Reshaping a nanobody against UPF0200 protein MJ1399

The nanobody covers a largely helical surface of UPF0200 protein MJ1399 from Methanocaldococcus jannaschii, where charged side chains mingle with nonpolar patches and loops. All structures and outcomes here are computed by comparing predicted interfaces, not measured.

Target sequence: MLLIGITGMPGAGKSSAYEIAKKYNLPIVSMGDVVRYETKKRGLELTPENVGNTAIKLREEFGNEAIAVACLKYIEENLKDKEIVIVEGIRSLYEVNYFRKHKPLVLIAIHSSPLTRFERLKKRGREDDSANWEVFVERDLRELGFSIGHAIALADFVVVNEKSFEDCLNQLDNILQEILNNLEKYKKYNFIYETLR

Starting nanobody: EVQLVESGGGLVQPGRSLTLSCAASGFTVSRFYMGWYRQAPGKQRELVAAIWGGDTDYADSVKGRFTISRDNAKNSIYLQMNSLRPEDTALYYCAADIDGDPWDKYWGQGTQVTVSS

Backbone model:
Amino acid sequence: MLLIGITGMPGAGKSSAYEIAKKYNLPIVSMGDVVRYETKKRGLELTPENVGNTAIKLREEFGNEAIAVACLKYIEENLKDKEIVIVEGIRSLYEVNYFRKHKPLVLIAIHSSPLTRFERLKKRGREDDSANWEVFVERDLRELGFSIGHAIALADFVVVNEKSFEDCLNQLDNILQEILNNLEKYKKYNFIYETLR
Amino acid sequence: EVQLVESGGGLVQPGRSLTLSCAASGFTVSRFYMGWYRQAPGKQRELVAAIWGGDTDYADSVKGRFTISRDNAKNSIYLQMNSLRPEDTALYYCAADIDGDPWDKYWGQGTQVTVSS
């Protein structure tokens, strides 16, 4: 089984992974849904605060790869017969390293500049008080504190999402064609950058 | 292109009902956490109801009066609002968590609900 991982900063356009999964008839698993499932198991409402705090608490209780452990367990229990699985929402190098200890993984980063991401989030949220620059920056710094920057910088492929949604999909499509046409090459993608000590 | 379009708002008398609709495009509604939020003048935006898979959640202030539902064929979610009160007066927004991060919500433009005599 080969994993295709999707990472990127908030607002970078990771939702494009679902359209590519649909086009190629590939299963896709969300790391965010794993956290939501755990939040519900703990008897909490799925507010942004509760989901975010659940993610932090899981990593404090079970380690930095806790969400990747749960995600891989779901894949092995429900998708074991699949040759390729897309994992969307990888947020750290800890998670990449955990996946690669168990299955080959090709990592795709979807990148948009901070100003582009901010304008997308601001345009989507029509309330000025909820979409200010200071809140946006604090969120980015929180994600970087979880090592998402290392995952992005060490990705095997990069999609630059600064134009249209169609342009982003075309770049992803080209990457998927490369992976699928060279599957034996990418099934050897199990190298690990050691976690920081 | 992700788009969320709310409709069904209006002026109603206390005790009456409204149904809000949110039509989605650019993604499949059944796949993602979606919710209805509201914002009264001078207040922060608050969650009203959410749907994820087979699970629903409600704010305490609307439990037993409001029902969230999903129609996969129409790629839409709905909010049935019964026994409306003046305190339910707000701009109502549809939202979706598509980018695998609870912070990266896509929002609609909102539909106004006004409950007054």
């Amino acid at each position: 089984m080969l994993l295709i991982g999707i990472t990127g900063m908030p607002g970078a356009g990771k939702s494009s992974a679902y359209e590519i999964a649909k086009k190629y008839n590939l299963p896709i698993v969300s790391m965010g849904d794993v956290v939501r499932y755990e939040t519900k198991k703990r008897g909490l409402e799925l507010t942004p605060e509760n989901v975010g705090n659940t993610a932090i608490k899981l990593r404090e209780e079970f380690g930095n790869e806790a969400i990747a452990v749960a995600c891989l367990k779901y894949i092995e229990e429900n998708l074991k017969d699949k040759e390729i699985v897309i994992v969307e929402g990888i947020r750290s190098l800890y998670e990449v390293n955990y996946f690669r200890k168990h299955k080959p993984l090709v990592l795709i980063a979807i990148h948009s500049s901070p100003l582009t991401r901010f304008e997308r989030l601001k345009k989507r949220g029509r309330e000025d008080d909820s979409a200010n620059w200071e809140v946006f920056v604090e969120r980015d710094l929180r994600e970087l504190g979880f090592s998402i920057g290392h995952a992005i910088a060490l990705a095997d492929f990069v999609v630059v999402n600064e134009k249209s949604f169609e342009d982003c999909l075309n770049q992803l499509d080209n990457i998927l064609q490369e992976i699928l046409n060279n599957l034996e090459k990418y099934k050897k993608y199990n190298f690990i950058y050691e976690t920081l000590r | 292109e992700v788009q969320l379009v709310e409709s069904g708002g209006g002026l109603v008398q206390p005790g009456r009902s409204l149904t809000l609709s949110c039509a989605a495009s650019g993604f499949t509604v059944s796949r993602f956490y979606m919710g209805w939020y509201r914002q009264a003048p001078g207040k922060q935006r608050e969650l009203v109801a959410a749907i994820w898979g087979g699970d629903t959640d409600y704010a305490d202030s609307v439990k037993g009066r409001f029902t969230i539902s999903r129609d996969n064929a129409k790629n839409s979610i709905y909010l049935q609002m019964n026994s409306l009160r003046p305190e339910d007066t707000a701009l109502y927004y549809c939202a979706a968590d598509i980018d695998g991060d609870p912070w990266d919500k896509y929002w609609g433009q909102g539909t106004q609900v006004t409950v007054s005599s």

Numbering is sequential along each chain, and replacements are always in the binder.

1. Q: Do Phe32 to Leu and Pro102 to Tyr make a better or a worse predicted binder? A: Neither; it stays comparable, and the starting design stands. In CDR1, Leu32 keeps the contact with target Tyr18. In CDR3, where proline had no steady partner, Tyr102 nestles against target Val35, Val51 and Ala55 and hydrogen-bonds to Arg91. However, the binder shifts and its Trp52 loses contacts, perhaps cancelling the gain.

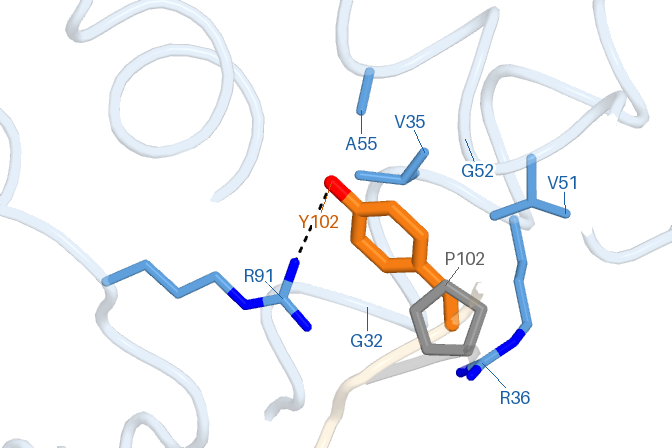
Pro102 to Tyr near target Val35, Val51 and Arg91, with the old side chain gray, the new orange and target residues blue. Each close-up shows one of several predicted models, with close polar atoms joined by dashes; the text goes by what most predictions agree on, which may be fewer bonds.

2. Q: What do Tyr33 to Phe and Pro102 to Tyr do to predicted affinity? A: They reduce it. In CDR1, Tyr33 rests against target Arg36 and hydrogen-bonds to the backbone of target Leu46. Losing its hydroxyl may matter, but the variant cannot be placed reliably, so the cause is unclear.

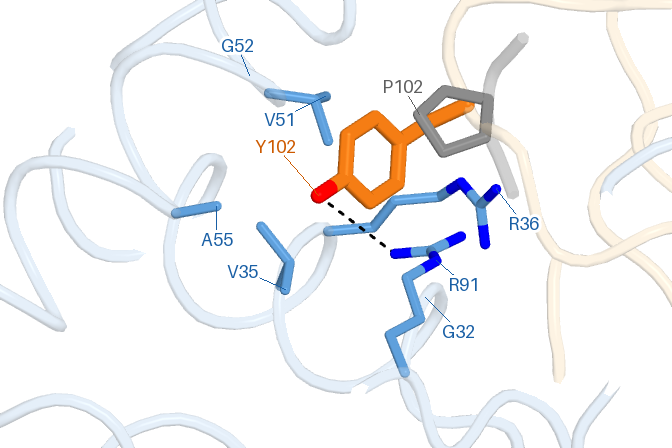
Pro102 to Tyr near target Val35, Arg36 and Arg91.

3. Q: Does the variant with Asp99 to His and Trp103 to Ile retain less predicted affinity than the best design so far? A: No, about the same, and it is set aside. In CDR3, Asp99 hydrogen-bonds to target Ser15 and Trp103 lies against target Arg139. The new arrangement is too uncertain to explain why replacing them costs so little.

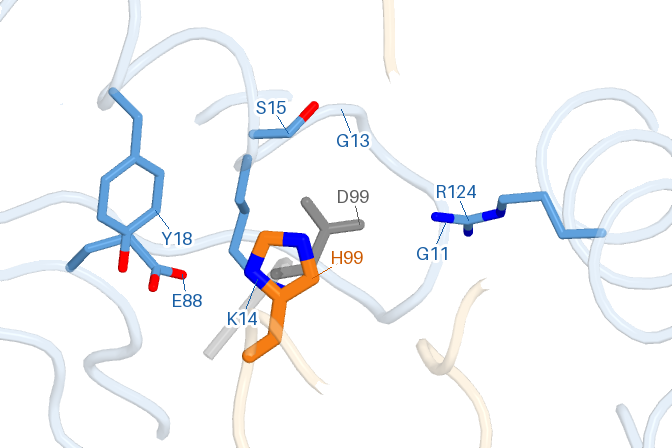
Asp99 to His near target Lys14, Ser15 and Arg124.

4. Q: Is it correct that the variant with Trp52 to Phe and Trp103 to Phe outperforms the best design so far? A: No; it is predicted to underperform. Trp52 in CDR2 hydrogen-bonds to target Asp33, and Trp103 meets target Arg139. Phenylalanine is smaller and lacks a ring donor, but without a dependable pose neither replacement can be blamed.

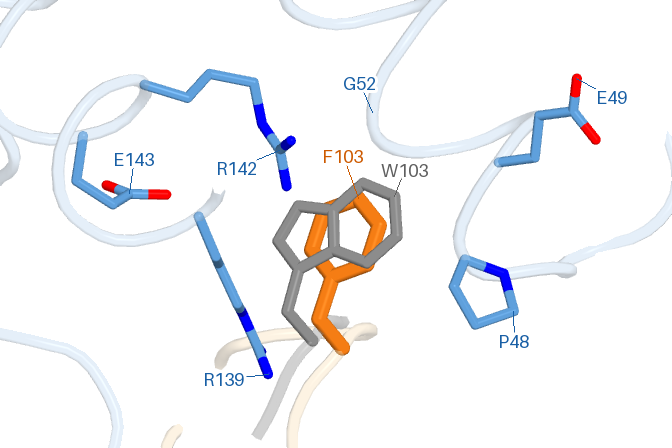
Trp103 to Phe near target Pro48, Arg139 and Arg142.

5. Q: If built, would a variant with Arg31 to Asp and Trp52 to Phe beat the best design so far? A: No; it is expected to fall short. Arg31 in CDR1 lies along target Tyr18 and bonds to the backbone of target Ile28. Aspartate shortens it and reverses its charge, while Phe52 shrinks the ring beside target Asp33. The new contacts cannot be established.

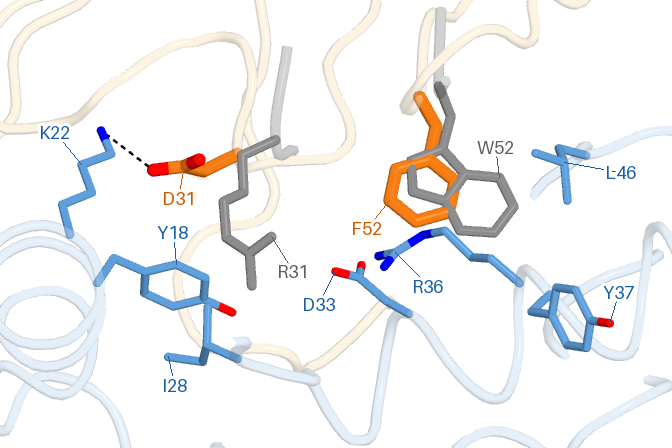
Arg31 to Asp and Trp52 to Phe near target Tyr18, Ile28 and Asp33.

6. Q: Do Gly100 to Asp and Lys105 to Tyr make a better or a worse predicted binder? A: A better one, and both are carried forward. The old CDR3 residues only graze the target. Asp100 now hydrogen-bonds to the backbone of target Gly32 and, through its own backbone, to target Arg91, while Tyr105 leans on target Pro48. Together these gains apparently outweigh placing an acid near target Glu88.

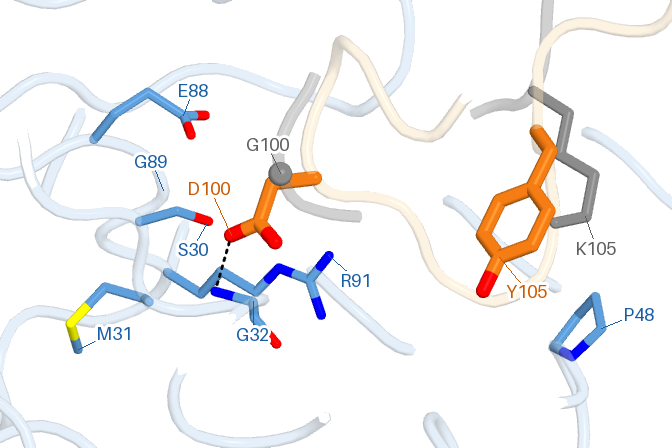
Gly100 to Asp and Lys105 to Tyr near target Gly32, Pro48 and Arg91.

7. Q: What do Phe32 to Ile and Asp100 to Thr do to predicted affinity? A: They probably reduce it. Ile32 keeps target Tyr18 but loses Ser15. Thr100 replaces the like-charge encounter with target Glu88 by a hydrogen bond, yet gives up the bonds to target Gly32 and Arg91, which may be worth more.

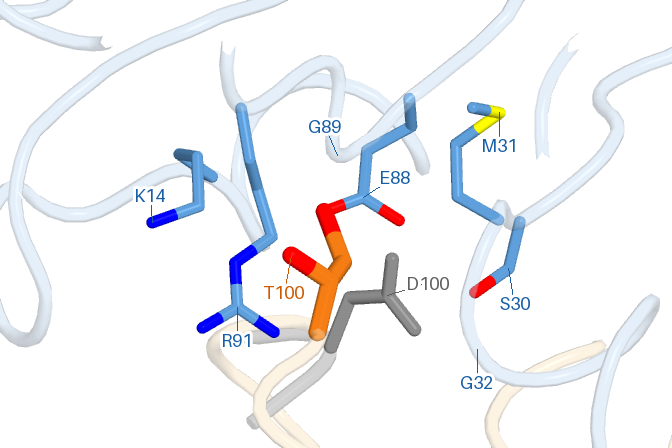
Asp100 to Thr near target Gly32, Glu88 and Arg91.

8. Q: With Tyr33 to Phe and Pro102 to Tyr, does the best design so far retain less predicted affinity? A: No, it holds more, and both replacements are kept. Phe33 still touches target Arg36 and Leu46, without the backbone bond. Where proline reached only target Val51, Tyr102 also covers Gly32, Val35, Gly52 and Ala55 and hydrogen-bonds to Arg91. The same pair loses in variant 2, suggesting that its benefit depends on the CDR3 reshaped in variant 6.

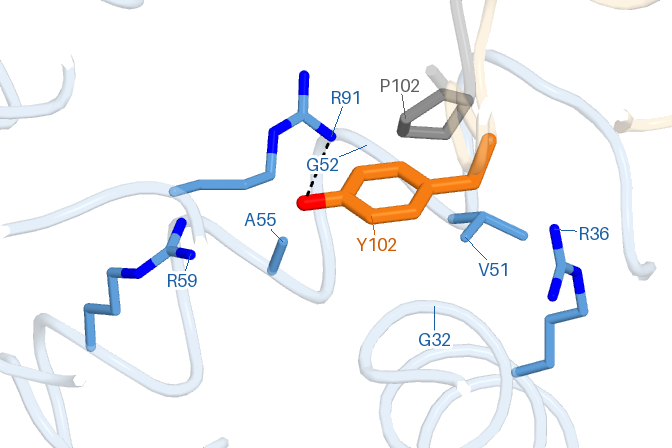
Pro102 to Tyr near target Val51, Ala55 and Arg91.

9. Q: Is it correct that the variant with Asp99 to Ser and Asp100 to Arg outperforms the best design so far? A: No; its predicted binding is weaker. Ser99 loses a salt bridge to target Arg124 and bonds to the target backbone at Lys14 and Ser15. Arg100 pairs with target Glu88 but leaves Gly32 and approaches positive Arg36. Removing both acids may suit this arginine-rich surface poorly.

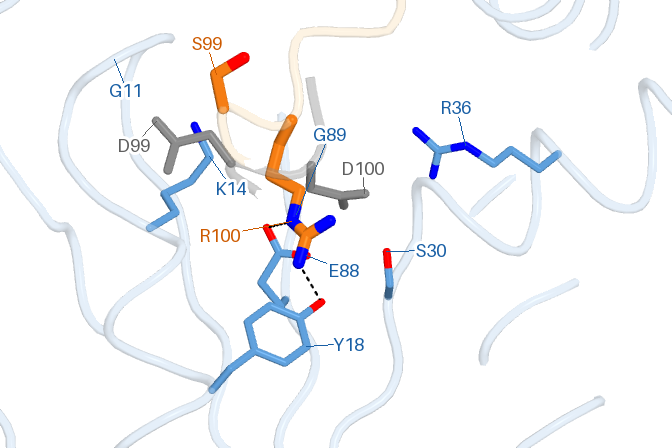
Asp99 to Ser and Asp100 to Arg near target Lys14, Arg36 and Glu88.

10. Q: If built, would a variant with Asp99 to Gln and Tyr102 to Glu beat the best design so far? A: No; it is expected to fall slightly short. Gln99 trades target Lys14, Ser15 and Arg124 for hydrogen bonds to Tyr18 and Ser30. Glu102 forms a salt bridge with target Arg91 but sacrifices the ring's broad packing. The binder shifts, and its new polar contacts may partly compensate.

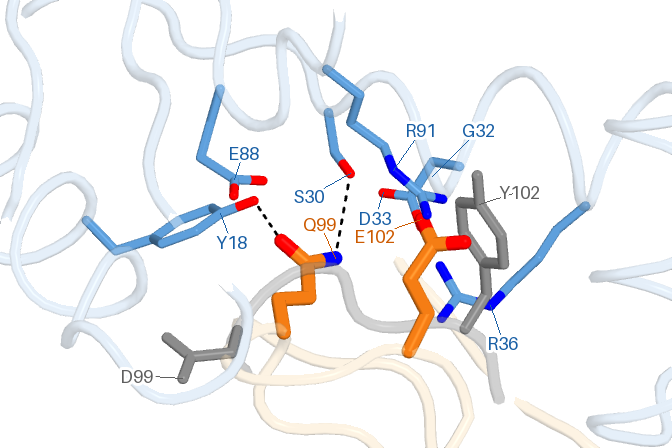
Asp99 to Gln and Tyr102 to Glu near target Tyr18, Ser30 and Arg91.

11. Q: Do Trp52 to His and Asp104 to Lys make a better or a worse predicted binder? A: A far worse one. Asp104 in CDR3 forms salt bridges with target Arg124, Arg126 and Arg139, which would plausibly repel lysine. Histidine also offers less surface than Trp52 to target Tyr37 and Leu46. No trustworthy pose emerges, and the two effects cannot be separated.

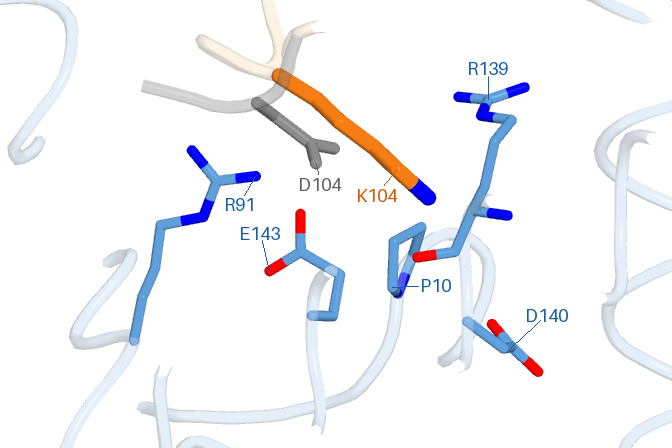
Asp104 to Lys near target Pro10, Arg91 and Arg139, with the old binder laid onto the new pose.

12. Q: What do Tyr102 to Arg and Trp103 to Phe do to predicted affinity? A: They leave it about level and are not kept. As the binder shifts, Arg102 leaves the tyrosine's patch to pair with target Glu143, close to positive Arg91 and Arg139. Whereas Trp103 touched only target Gly52, Phe103 also covers Gly32, Val35, Arg36 and Val51. One ring seems to stand in for another.

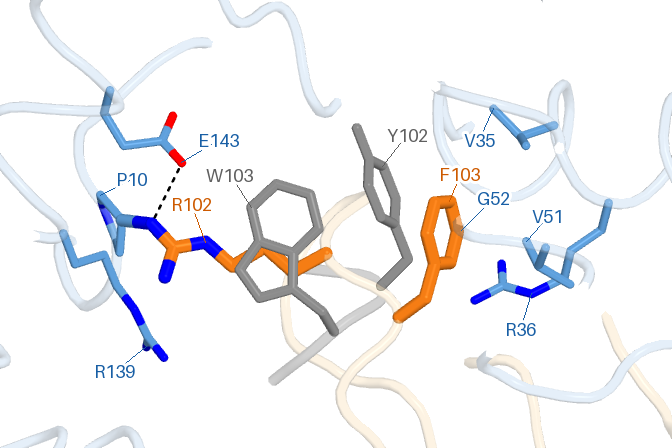
Tyr102 to Arg and Trp103 to Phe near target Val35, Val51 and Glu143.

13. Q: Does the variant with Thr28 to Lys and Tyr105 to Thr retain less predicted affinity than the best design so far? A: No, about the same, and it is set aside. Lys28 in CDR1 loses a hydrogen bond to target Glu19 and nears positive Lys22. Thr105 merely brushes target Pro48, where the ring rested. A new salt bridge from binder Asp100 to target Arg36 may offset these losses.

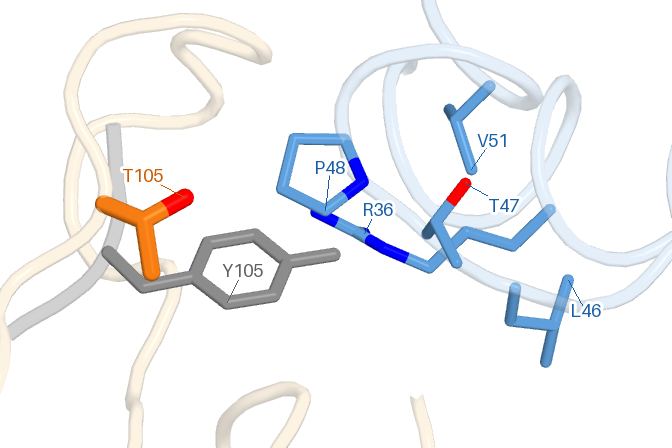
Tyr105 to Thr near target Thr47, Pro48 and Val51.

14. Q: Is it correct that the variant with Phe32 to Leu and Trp52 to Phe outperforms the best design so far? A: Yes; it is predicted to bind far better, and both replacements are kept. Leu32 retains target Tyr18 but releases Ser15. Phe52 keeps target Asp33, Tyr37 and Leu46 and exchanges Lys40 for Arg36, while binder Asp55 gains a salt bridge to target Lys40. Smaller side chains may seat better here, though these modest changes hardly explain so large a gain. Neither replacement is tested alone, and their earlier pairings bring no improvement, so context probably matters.

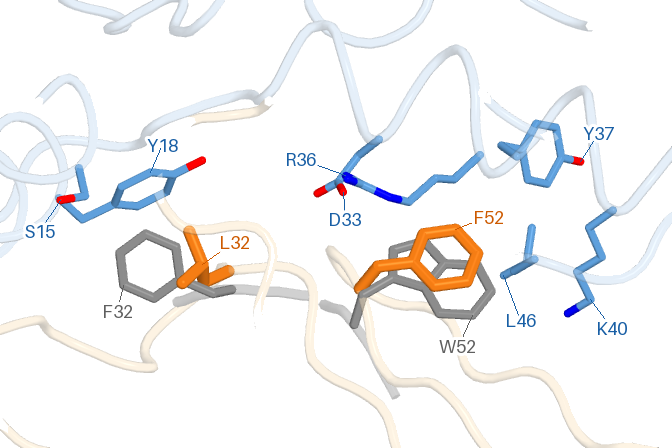
Phe32 to Leu and Trp52 to Phe near target Tyr18, Arg36 and Lys40.

The best design overall is variant 14, carrying Leu32, Phe33, Phe52, Asp100, Tyr102 and Tyr105. It is predicted to bind far better than the start, with moderate confidence in its modelled interface.

Final sequence: EVQLVESGGGLVQPGRSLTLSCAASGFTVSRLFMGWYRQAPGKQRELVAAIFGGDTDYADSVKGRFTISRDNAKNSIYLQMNSLRPEDTALYYCAADIDDDYWDYYWGQGTQVTVSS

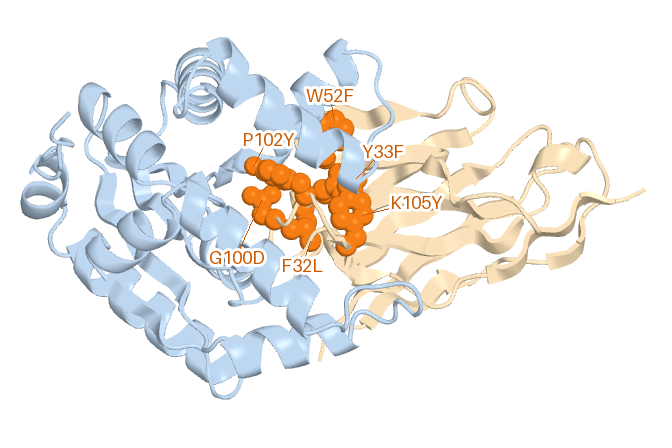
The final complex, with the target pale blue, the binder pale orange and side chains that differ from the start as orange spheres.

For this target, the predictions favor an acidic, aromatic CDR3. Binder Asp97 and Asp100 pair with target Arg36, binder Asp99 and Asp101 with target Arg124, and binder Asp104 with target Arg124, Arg126 and Arg139. A ring at binder position 102 covers the target patch around Val35 and Val51, while binder Tyr105 on target Pro48 appears more replaceable. With that loop in place, they favor nonpolar side chains in the other CDRs: Leu32 against target Tyr18, and Phe33 and Phe52 around target Arg36. They discourage swapping the CDR3 acids for positive residues or leaving the nonpolar patch uncovered, although each lesson rests on paired replacements and may change with the surrounding sequence.